Target, RNA polymerase sigma-70 region 4 domain-containing protein (bacterial): MIAWRYIDKPAATIAAIKDYNSMRNVINITPQEIKELYDRMISPRTAKITGLPRVWNPRSGEEALAESLDKLDVLQERYRQAIEYMGWFEPAWGALTDEEQHILREFYMTGNQRSGAASRLQCELNYSERQIERLRSKALSRLSLMLFGK

Starting minibinder: SREERGREVIRRVQRHLREAGQEAYDLIENHGLWGNPSVRMELFEFVRNFLAILLRVLKAPDEYTDEDIEEVRREILRNLAARKAEIARAQ

The predicted pose of the binder on its target:
């Protein structure tokens, strides 16, 4: 389904924010994963696991290399998807004010610390719980507008 | 023996691949290009091409002559030059 006018936009906006750290992590670690995969197959240490294909038992070298090419395809698709996400999400996120970004980051990007976000923001900003909720709701509405339109 | 020849061919091709790979990775690292999406996509093509070369050699390594290994070396260097050109455009 690609008819995004039928999407629950507030829920979709929150889901997009929650995915940010995961997508950033995919982008950041993929070069290391590729390097490790390459080194495993090319290094002198790897020569032992690739063996001679003519050895009557086993054909572990060709199988290991085929598996590595399959893993490379998975890494490439995962990376492509993360890049597409960032191309869509980052311009909208960057249009938010620093305060709006801070509030949404505390609520949706702190992992296991999310439950304390309202309390931390109240203390930091010297705002009531009601004021924090209004600011969060306003920031979500602005981001939703930029990601999905009205 | 044919087994020793095959292992030696594999080692020689792997050495060429390792040297080319190290040069490409060093270029990316030295210019801080790991954050560049276009460079990362070129890295995928680089790794795929080099692993495909190695797979081809593994099928019958003892049948490679010294000239065949030199042709493989030239193929590796052509691929490296193409990737270096793409990386340079990202700067």
């Amino acid at each position: 389904m690609i008819a995004w006018r039928y999407i629950d936009k507030p829920a979709a906006t929150i889901a997009a924010i929650k995915d940010y750290n995961s997508m950033r992590n995919v982008i950041n670690i993929t070069p290391q994963e590729i390097k490790e995969l390459y080194d495993r197959m090319i290094s002198p240490r790897t020569a032992k696991i690739t063996g001679l294909p003519r050895v009557w038992n086993p054909r572990s070298g060709e199988e290991a290399l085929a598996e590595s090419l399959d893993k490379l395809d998975v890494l490439q698709e995962r990376y492509r998807q993360a890049i597409e996400y960032m191309g869509w999400f980052e311009p909208a996120w960057g249009a938010l004010t620093d305060e709006e970004q801070h509030i949404l980051r505390e609520f949706y990007m702190t992992g296991n610390q999310r439950s304390g976000a309202a309390s931390r923001l109240q203390c930091e900003l010297n705002y009531s719980e009601r004021q924090i909720e209004r600011l969060r709701s306003k920031a979500l509405s602005r981001l939703s507008l930029m990601l999905f339109g009205k | 023996s044919r087994e020793e020849r095959g292992r030696e061919v594999i080692r020689r091709v792997q050495r060429h691949l390792r040297e080319a790979g190290q040069e490409a990775y060093d270029l990316i690292e030295n210019h801080g290009l790991w954050g560049n999406p276009s460079v990362r996509m070129e890295l995928f093509e680089f790794v795929r091409n080099f692993l495909a070369i190695l797979l081809r050699v593994l099928k019958a390594p003892d049948e490679y002559t010294d000239e065949d290994i030199e042709e493989v070396r030239r193929e590796i260097l052509r691929n490296l030059a193409a990737r270096k050109a793409e990386i340079a455009r990202a700067q």

All structures and changes in binding described here were computed, and none was measured.

## Candidate 1: Gln14→Gly

The binder replacement Gln14→Gly gave a predicted loss against the starting design, which served as the first reference. Gln14, on helix 1, had hydrogen-bonded to the backbone of target Met41. Glycine has no side chain to make that bond, but the candidate could not be placed reliably on the target, so its contacts remained unknown.

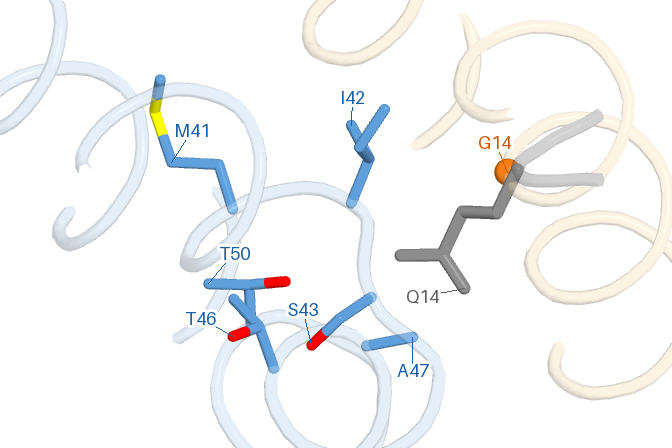
Gln14→Gly, with the old side chain in gray, the new residue in orange, and target Met41, Ile42, Ser43, Thr46, Ala47 and Thr50 in blue. Dashes in these pictures mark polar contacts in a single prediction; the discussion ignores those that don't recur across predictions.

## Candidate 2: Phe50→Asn

Phe50→Asn was predicted to strengthen binding greatly, and this candidate became the reference. The phenylalanine on helix 2 had only rested against target Tyr38, whereas asparagine both touched it and hydrogen-bonded to it. Binder Leu51 traded target Ile42 for Tyr38, binder Arg18 picked up Ile42, and binder Gln14 added a bond to the backbone of target Ser43. A small amide probably suited the tyrosine's hydroxyl better than a bulky ring did, and may have let its neighbors settle closer.

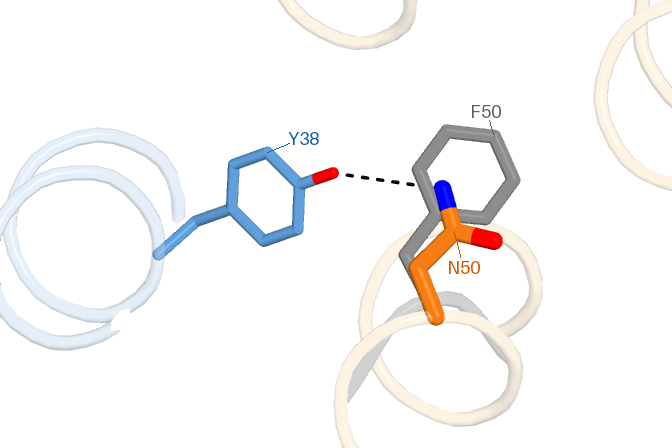
Phe50→Asn beside target Tyr38.

## Candidate 3: Asn30→Glu

Asn30→Glu left predicted binding about the same and was not kept. Neither side chain at this helix 1 position made lasting contact with the target, so the added negative charge had no evident partner there.

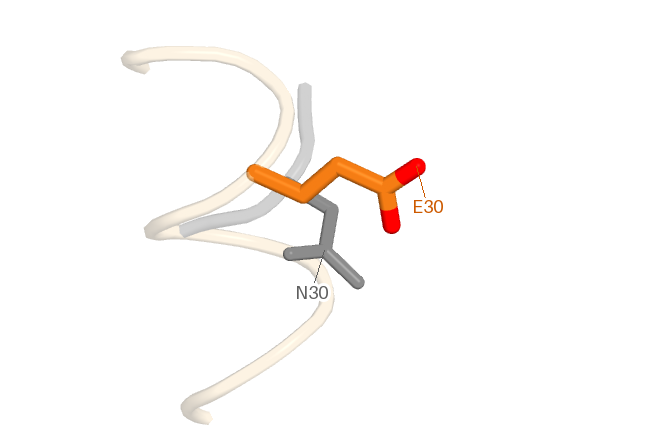
Asn30→Glu, with no target residue near enough to draw.

## Candidate 4: Gln14→Val

With Gln14→Val, the binder was far less likely to bind, by the model, and glutamine stayed. Valine still touched target Ile42 and reached Ala47, but it could not hydrogen-bond to the backbone of target Met41 and Ser43. Binder Arg18 also lost its bond to the backbone of target Ile42, and binder Lys59 its salt bridge with target Glu62. Nonpolar contact was apparently a poor substitute for an amide that satisfied the target's backbone.

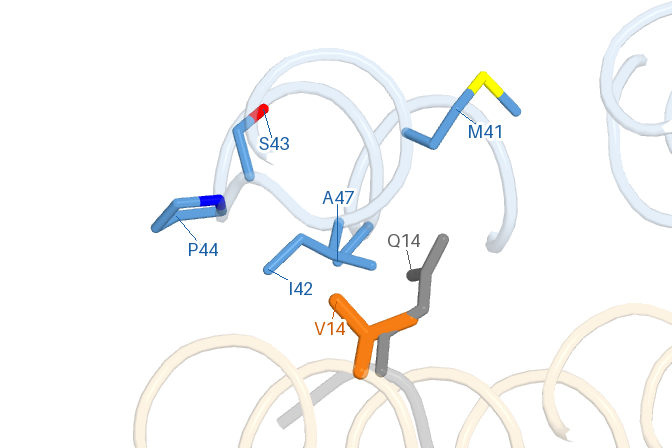
Gln14→Val among target Met41, Ile42, Ser43, Pro44 and Ala47.

## Candidate 5: Leu17→Val

Leu17→Val was predicted to weaken binding and was dropped. This helix 1 residue kept its backbone hydrogen bond to target Tyr38 and its contact with Ile42, and even added packing against Tyr38, so the local contacts did not explain the loss. Elsewhere some contacts formed, while the links from binder Gln14 to target Ser43 and from binder Lys59 to target Glu62 disappeared. Valine's lower preference for helices may have contributed.

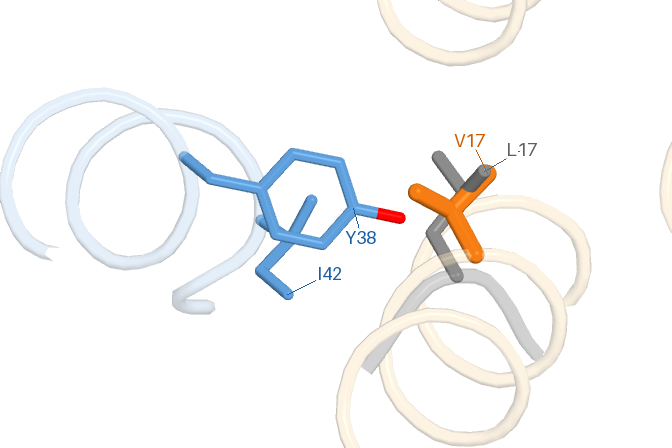
Leu17→Val next to target Tyr38 and Ile42.

## Candidate 6: Arg48→Gly

A large predicted loss followed Arg48→Gly, and the reference stood. From helix 2, arginine had lain against target Leu72, formed a salt bridge with Asp73 and hydrogen-bonded to Gln76. Glycine only grazed target Leu69 and Leu72, and binder Met41 lost contact with target Gln76. Removing both reach and charge was the likely cause, although glycine may also have loosened the helix.

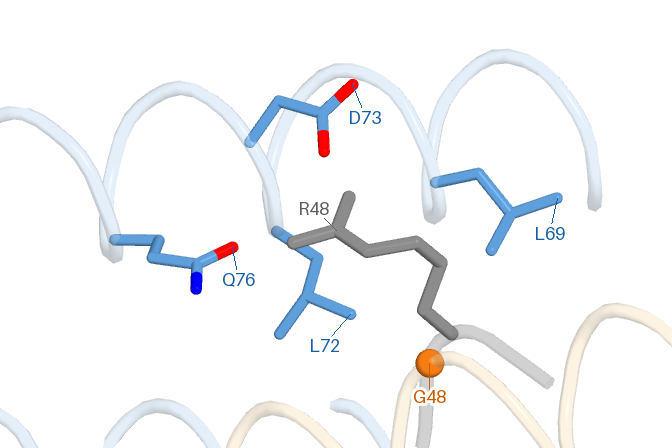
Arg48→Gly facing target Leu69, Leu72, Asp73 and Gln76.

## Candidate 7: Tyr25→Phe

Tyr25→Phe made no appreciable difference to predicted binding and was set aside. Without its hydroxyl, the helix 1 ring still lay against target Lys35 and also met Tyr38, while binder Gln14 lost its bond to target Ser43. The ring seemed sufficient at this position.

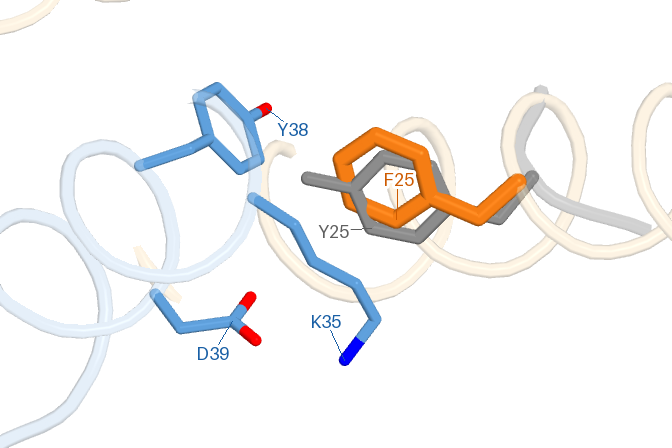
Tyr25→Phe near target Lys35, Tyr38 and Asp39.

## Candidate 8: Leu58→Ile

By the model, the Leu58→Ile candidate was about as likely to bind as the reference, which stayed in place. Isoleucine kept the helix 2 contacts with target Gly61 and Glu62 and added Leu65, but the salt bridge from binder Lys59 to target Glu62 was lost. These changes may have offset each other.

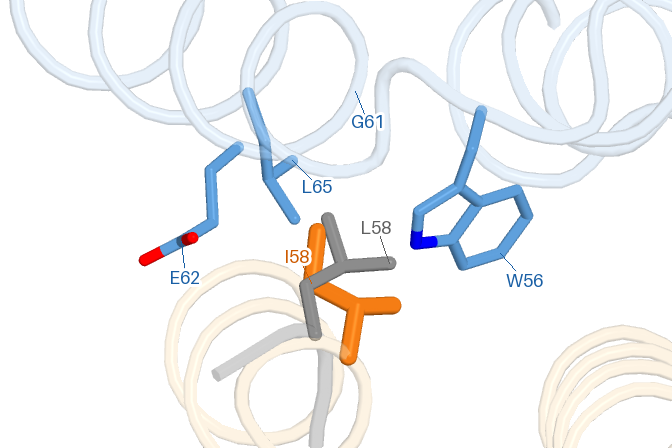
Leu58→Ile with target Trp56, Gly61, Glu62 and Leu65.

## Candidate 9: Arg83→Leu

Arg83→Leu produced a predicted gain and joined Asn50 in the reference. Neither residue at this helix 3 position held a contact with the target, so any effect was presumably indirect, perhaps through the packing of the binder's own helices. New hydrogen bonds ran from binder Tyr25 to the backbone of target Lys35 and from binder Arg40 to target Thr30, and binder Leu54 reached target Met41. Packing was lost between binder Arg40 and target Ile27, and between binder Phe44 and target Thr30.

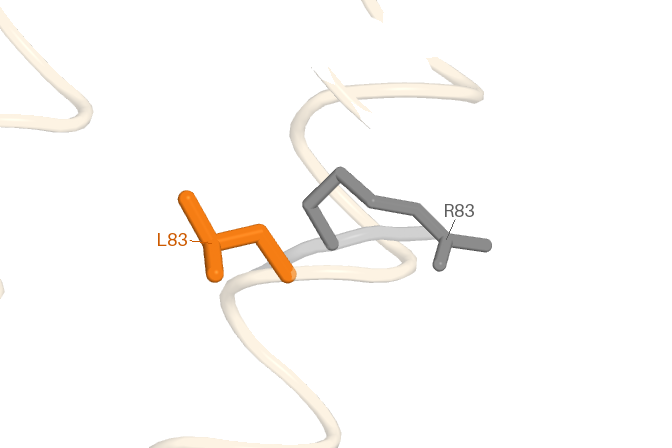
Arg83→Leu, too far from the target for any of its residues to appear.

## Candidate 10: Ser1→Gly

Ser1→Gly was neutral in the prediction and was not carried forward. The residue sat in a loop at the binder's amino terminus, with no persistent target contact before or after.

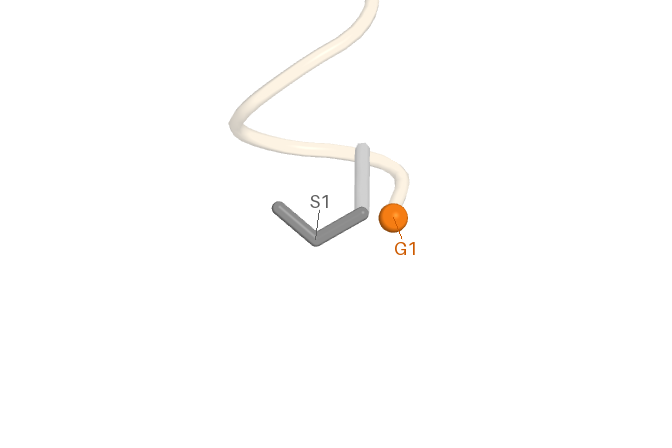
Ser1→Gly, with no target residue within drawing range.

## Candidate 11: Arg40→Asn

Predicted binding held level with Arg40→Asn, so the reference was unchanged. On helix 2, arginine had hydrogen-bonded to target Thr30 and the backbone of Ile27. Asparagine bonded to target Tyr79 instead, while still touching Pro31 and Tyr79. Several other contacts shifted too, but the even result suggested that arginine's bonds were replaceable.

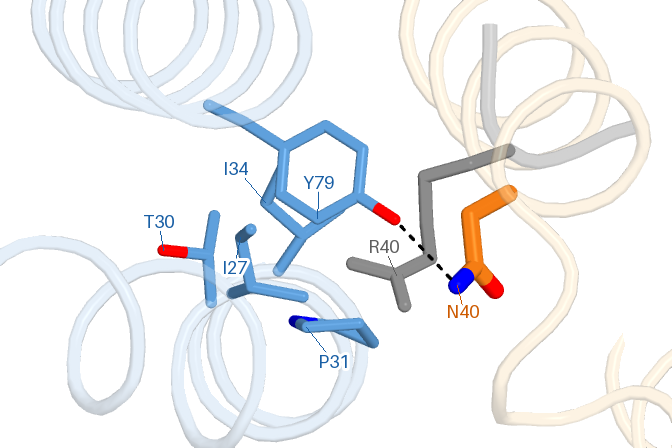
Arg40→Asn among target Ile27, Thr30, Pro31, Ile34 and Tyr79.

## Candidate 12: Asn50→Gln

Asn50→Gln brought neither a predicted gain nor a loss, and asparagine was retained. The longer amide stayed against target Tyr38 without hydrogen-bonding to it, and binder Leu43 lost contact with target Ile34. The earlier gain at position 50 may therefore have owed more to exchanging the phenyl ring for a smaller, polar group than to that particular bond.

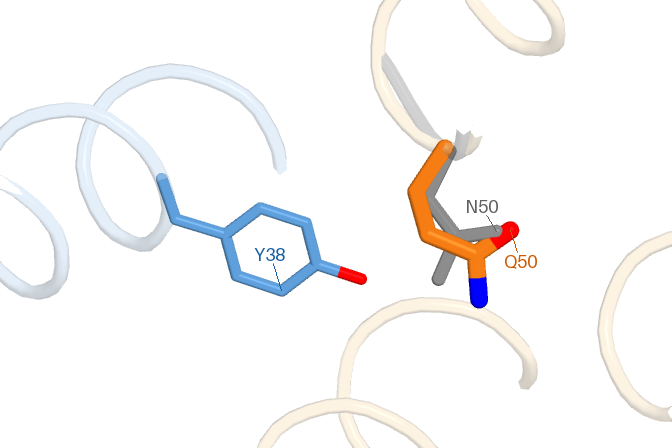
Asn50→Gln beside target Tyr38.

## Candidate 13: Arg18→Lys

Arg18→Lys left the binder about equally likely to bind, by the model, and was not adopted. Lysine preserved the helix 1 packing against target Ile42 but gave up the hydrogen bond to its backbone. That bond appeared dispensable, as did the lost bond from binder Tyr25 to target Lys35 and the lost contact between binder Leu54 and target Met41.

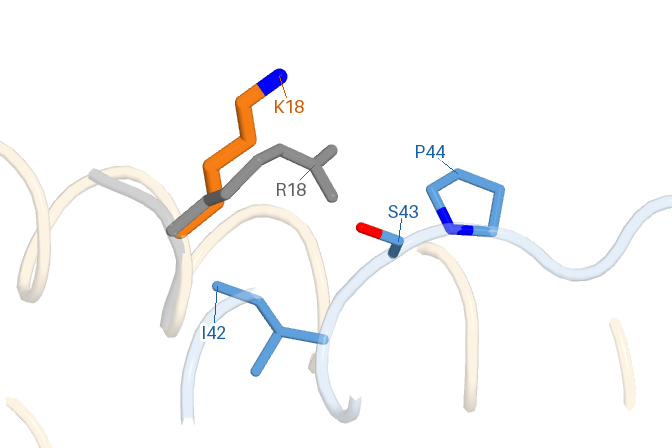
Arg18→Lys near target Ile42, Ser43 and Pro44.

## Candidate 14: Arg48→Lys

With Arg48→Lys, predicted binding was essentially unchanged, and arginine stayed. Lysine reproduced the contact with target Leu72, the salt bridge with Asp73 and the hydrogen bond to Gln76. Set beside the glycine result, this suggested that the site needed a long, positively charged side chain and accepted either one.

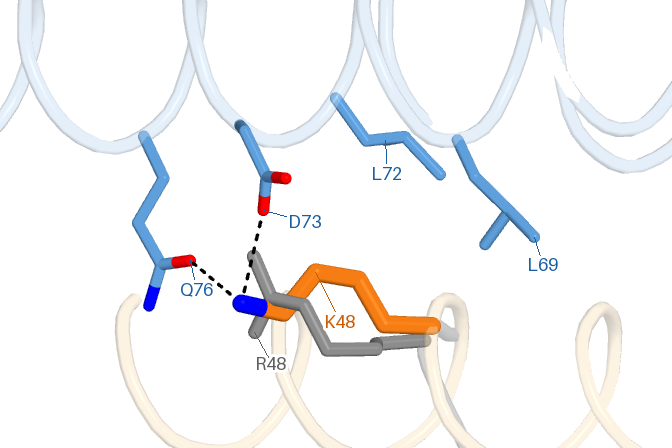
Arg48→Lys facing target Leu69, Leu72, Asp73 and Gln76.

## Candidate 15: Arg40→Leu

Arg40→Leu made the binder more likely to bind, by the model, and entered the reference. Leucine gave up the hydrogen bonds to target Ile27 and Thr30, kept contact with Pro31 and Tyr79, and added Ile34. This largely nonpolar patch probably suited leucine better than arginine or asparagine. Binder Trp34 also reached target Lys35, and binder Tyr25 moved its hydrogen bond from the backbone of target Lys35 to Asp39.

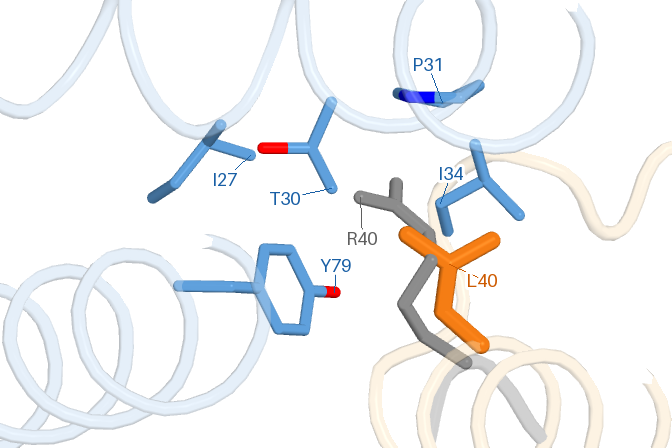
Arg40→Leu among target Ile27, Thr30, Pro31, Ile34 and Tyr79.

## Candidate 16: Tyr25→Phe

On the updated reference, Tyr25→Phe had little predicted effect and was not kept. Phenylalanine lost both the hydrogen bond and the packing with target Asp39, but stayed against Lys35 and gained Tyr38. Even with an acidic partner, the hydroxyl seemed to offer no net advantage.

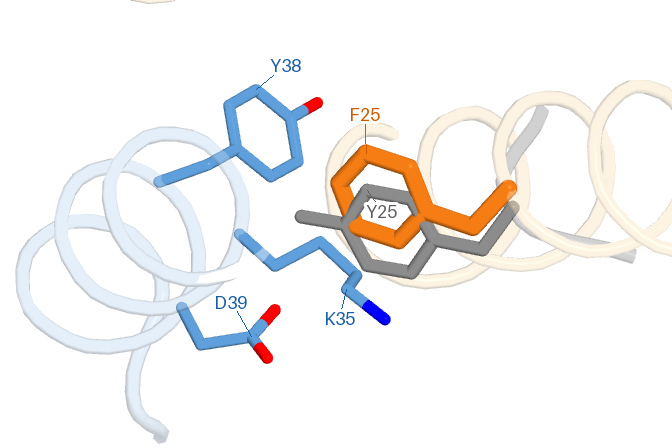
Tyr25→Phe near target Lys35, Tyr38 and Asp39.

## The best design and what the target favored

Candidate 15 ranked best, carrying Phe50→Asn, Arg83→Leu and Arg40→Leu. It showed a large predicted gain over the start, and its interface was modelled with confidence.

Its sequence: SREERGREVIRRVQRHLREAGQEAYDLIENHGLWGNPSVLMELFEFVRNNLAILLRVLKAPDEYTDEDIEEVRREILRNLAALKAEIARAQ

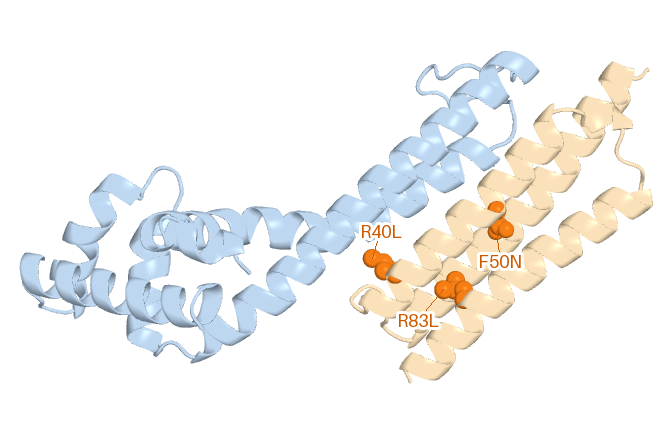
The whole final complex, with the target in pale blue, the binder in pale orange and the side chains that differ from the start as orange spheres.

The predictions favored a largely nonpolar face on binder helix 2, with leucine at position 40 against target Pro31, Ile34 and Tyr79. Binder Phe44, Val47, Leu51 and Leu55 continued that face across target Leu72, Tyr38 and Leu65, although they were never varied. Polar side chains were preferred at specific binder sites: glutamine at 14 for the backbone around target Met41, arginine or lysine at 48 for target Asp73 and Gln76, and asparagine or glutamine at 50 beside target Tyr38.

Leucine was also favored at binder position 17, against target Ile42, and at 83, away from the interface. Binder positions 18, 25 and 58 tolerated close substitutes. The predictions argued against glycine or valine at 14, valine at 17, glycine at 48 and phenylalanine at 50.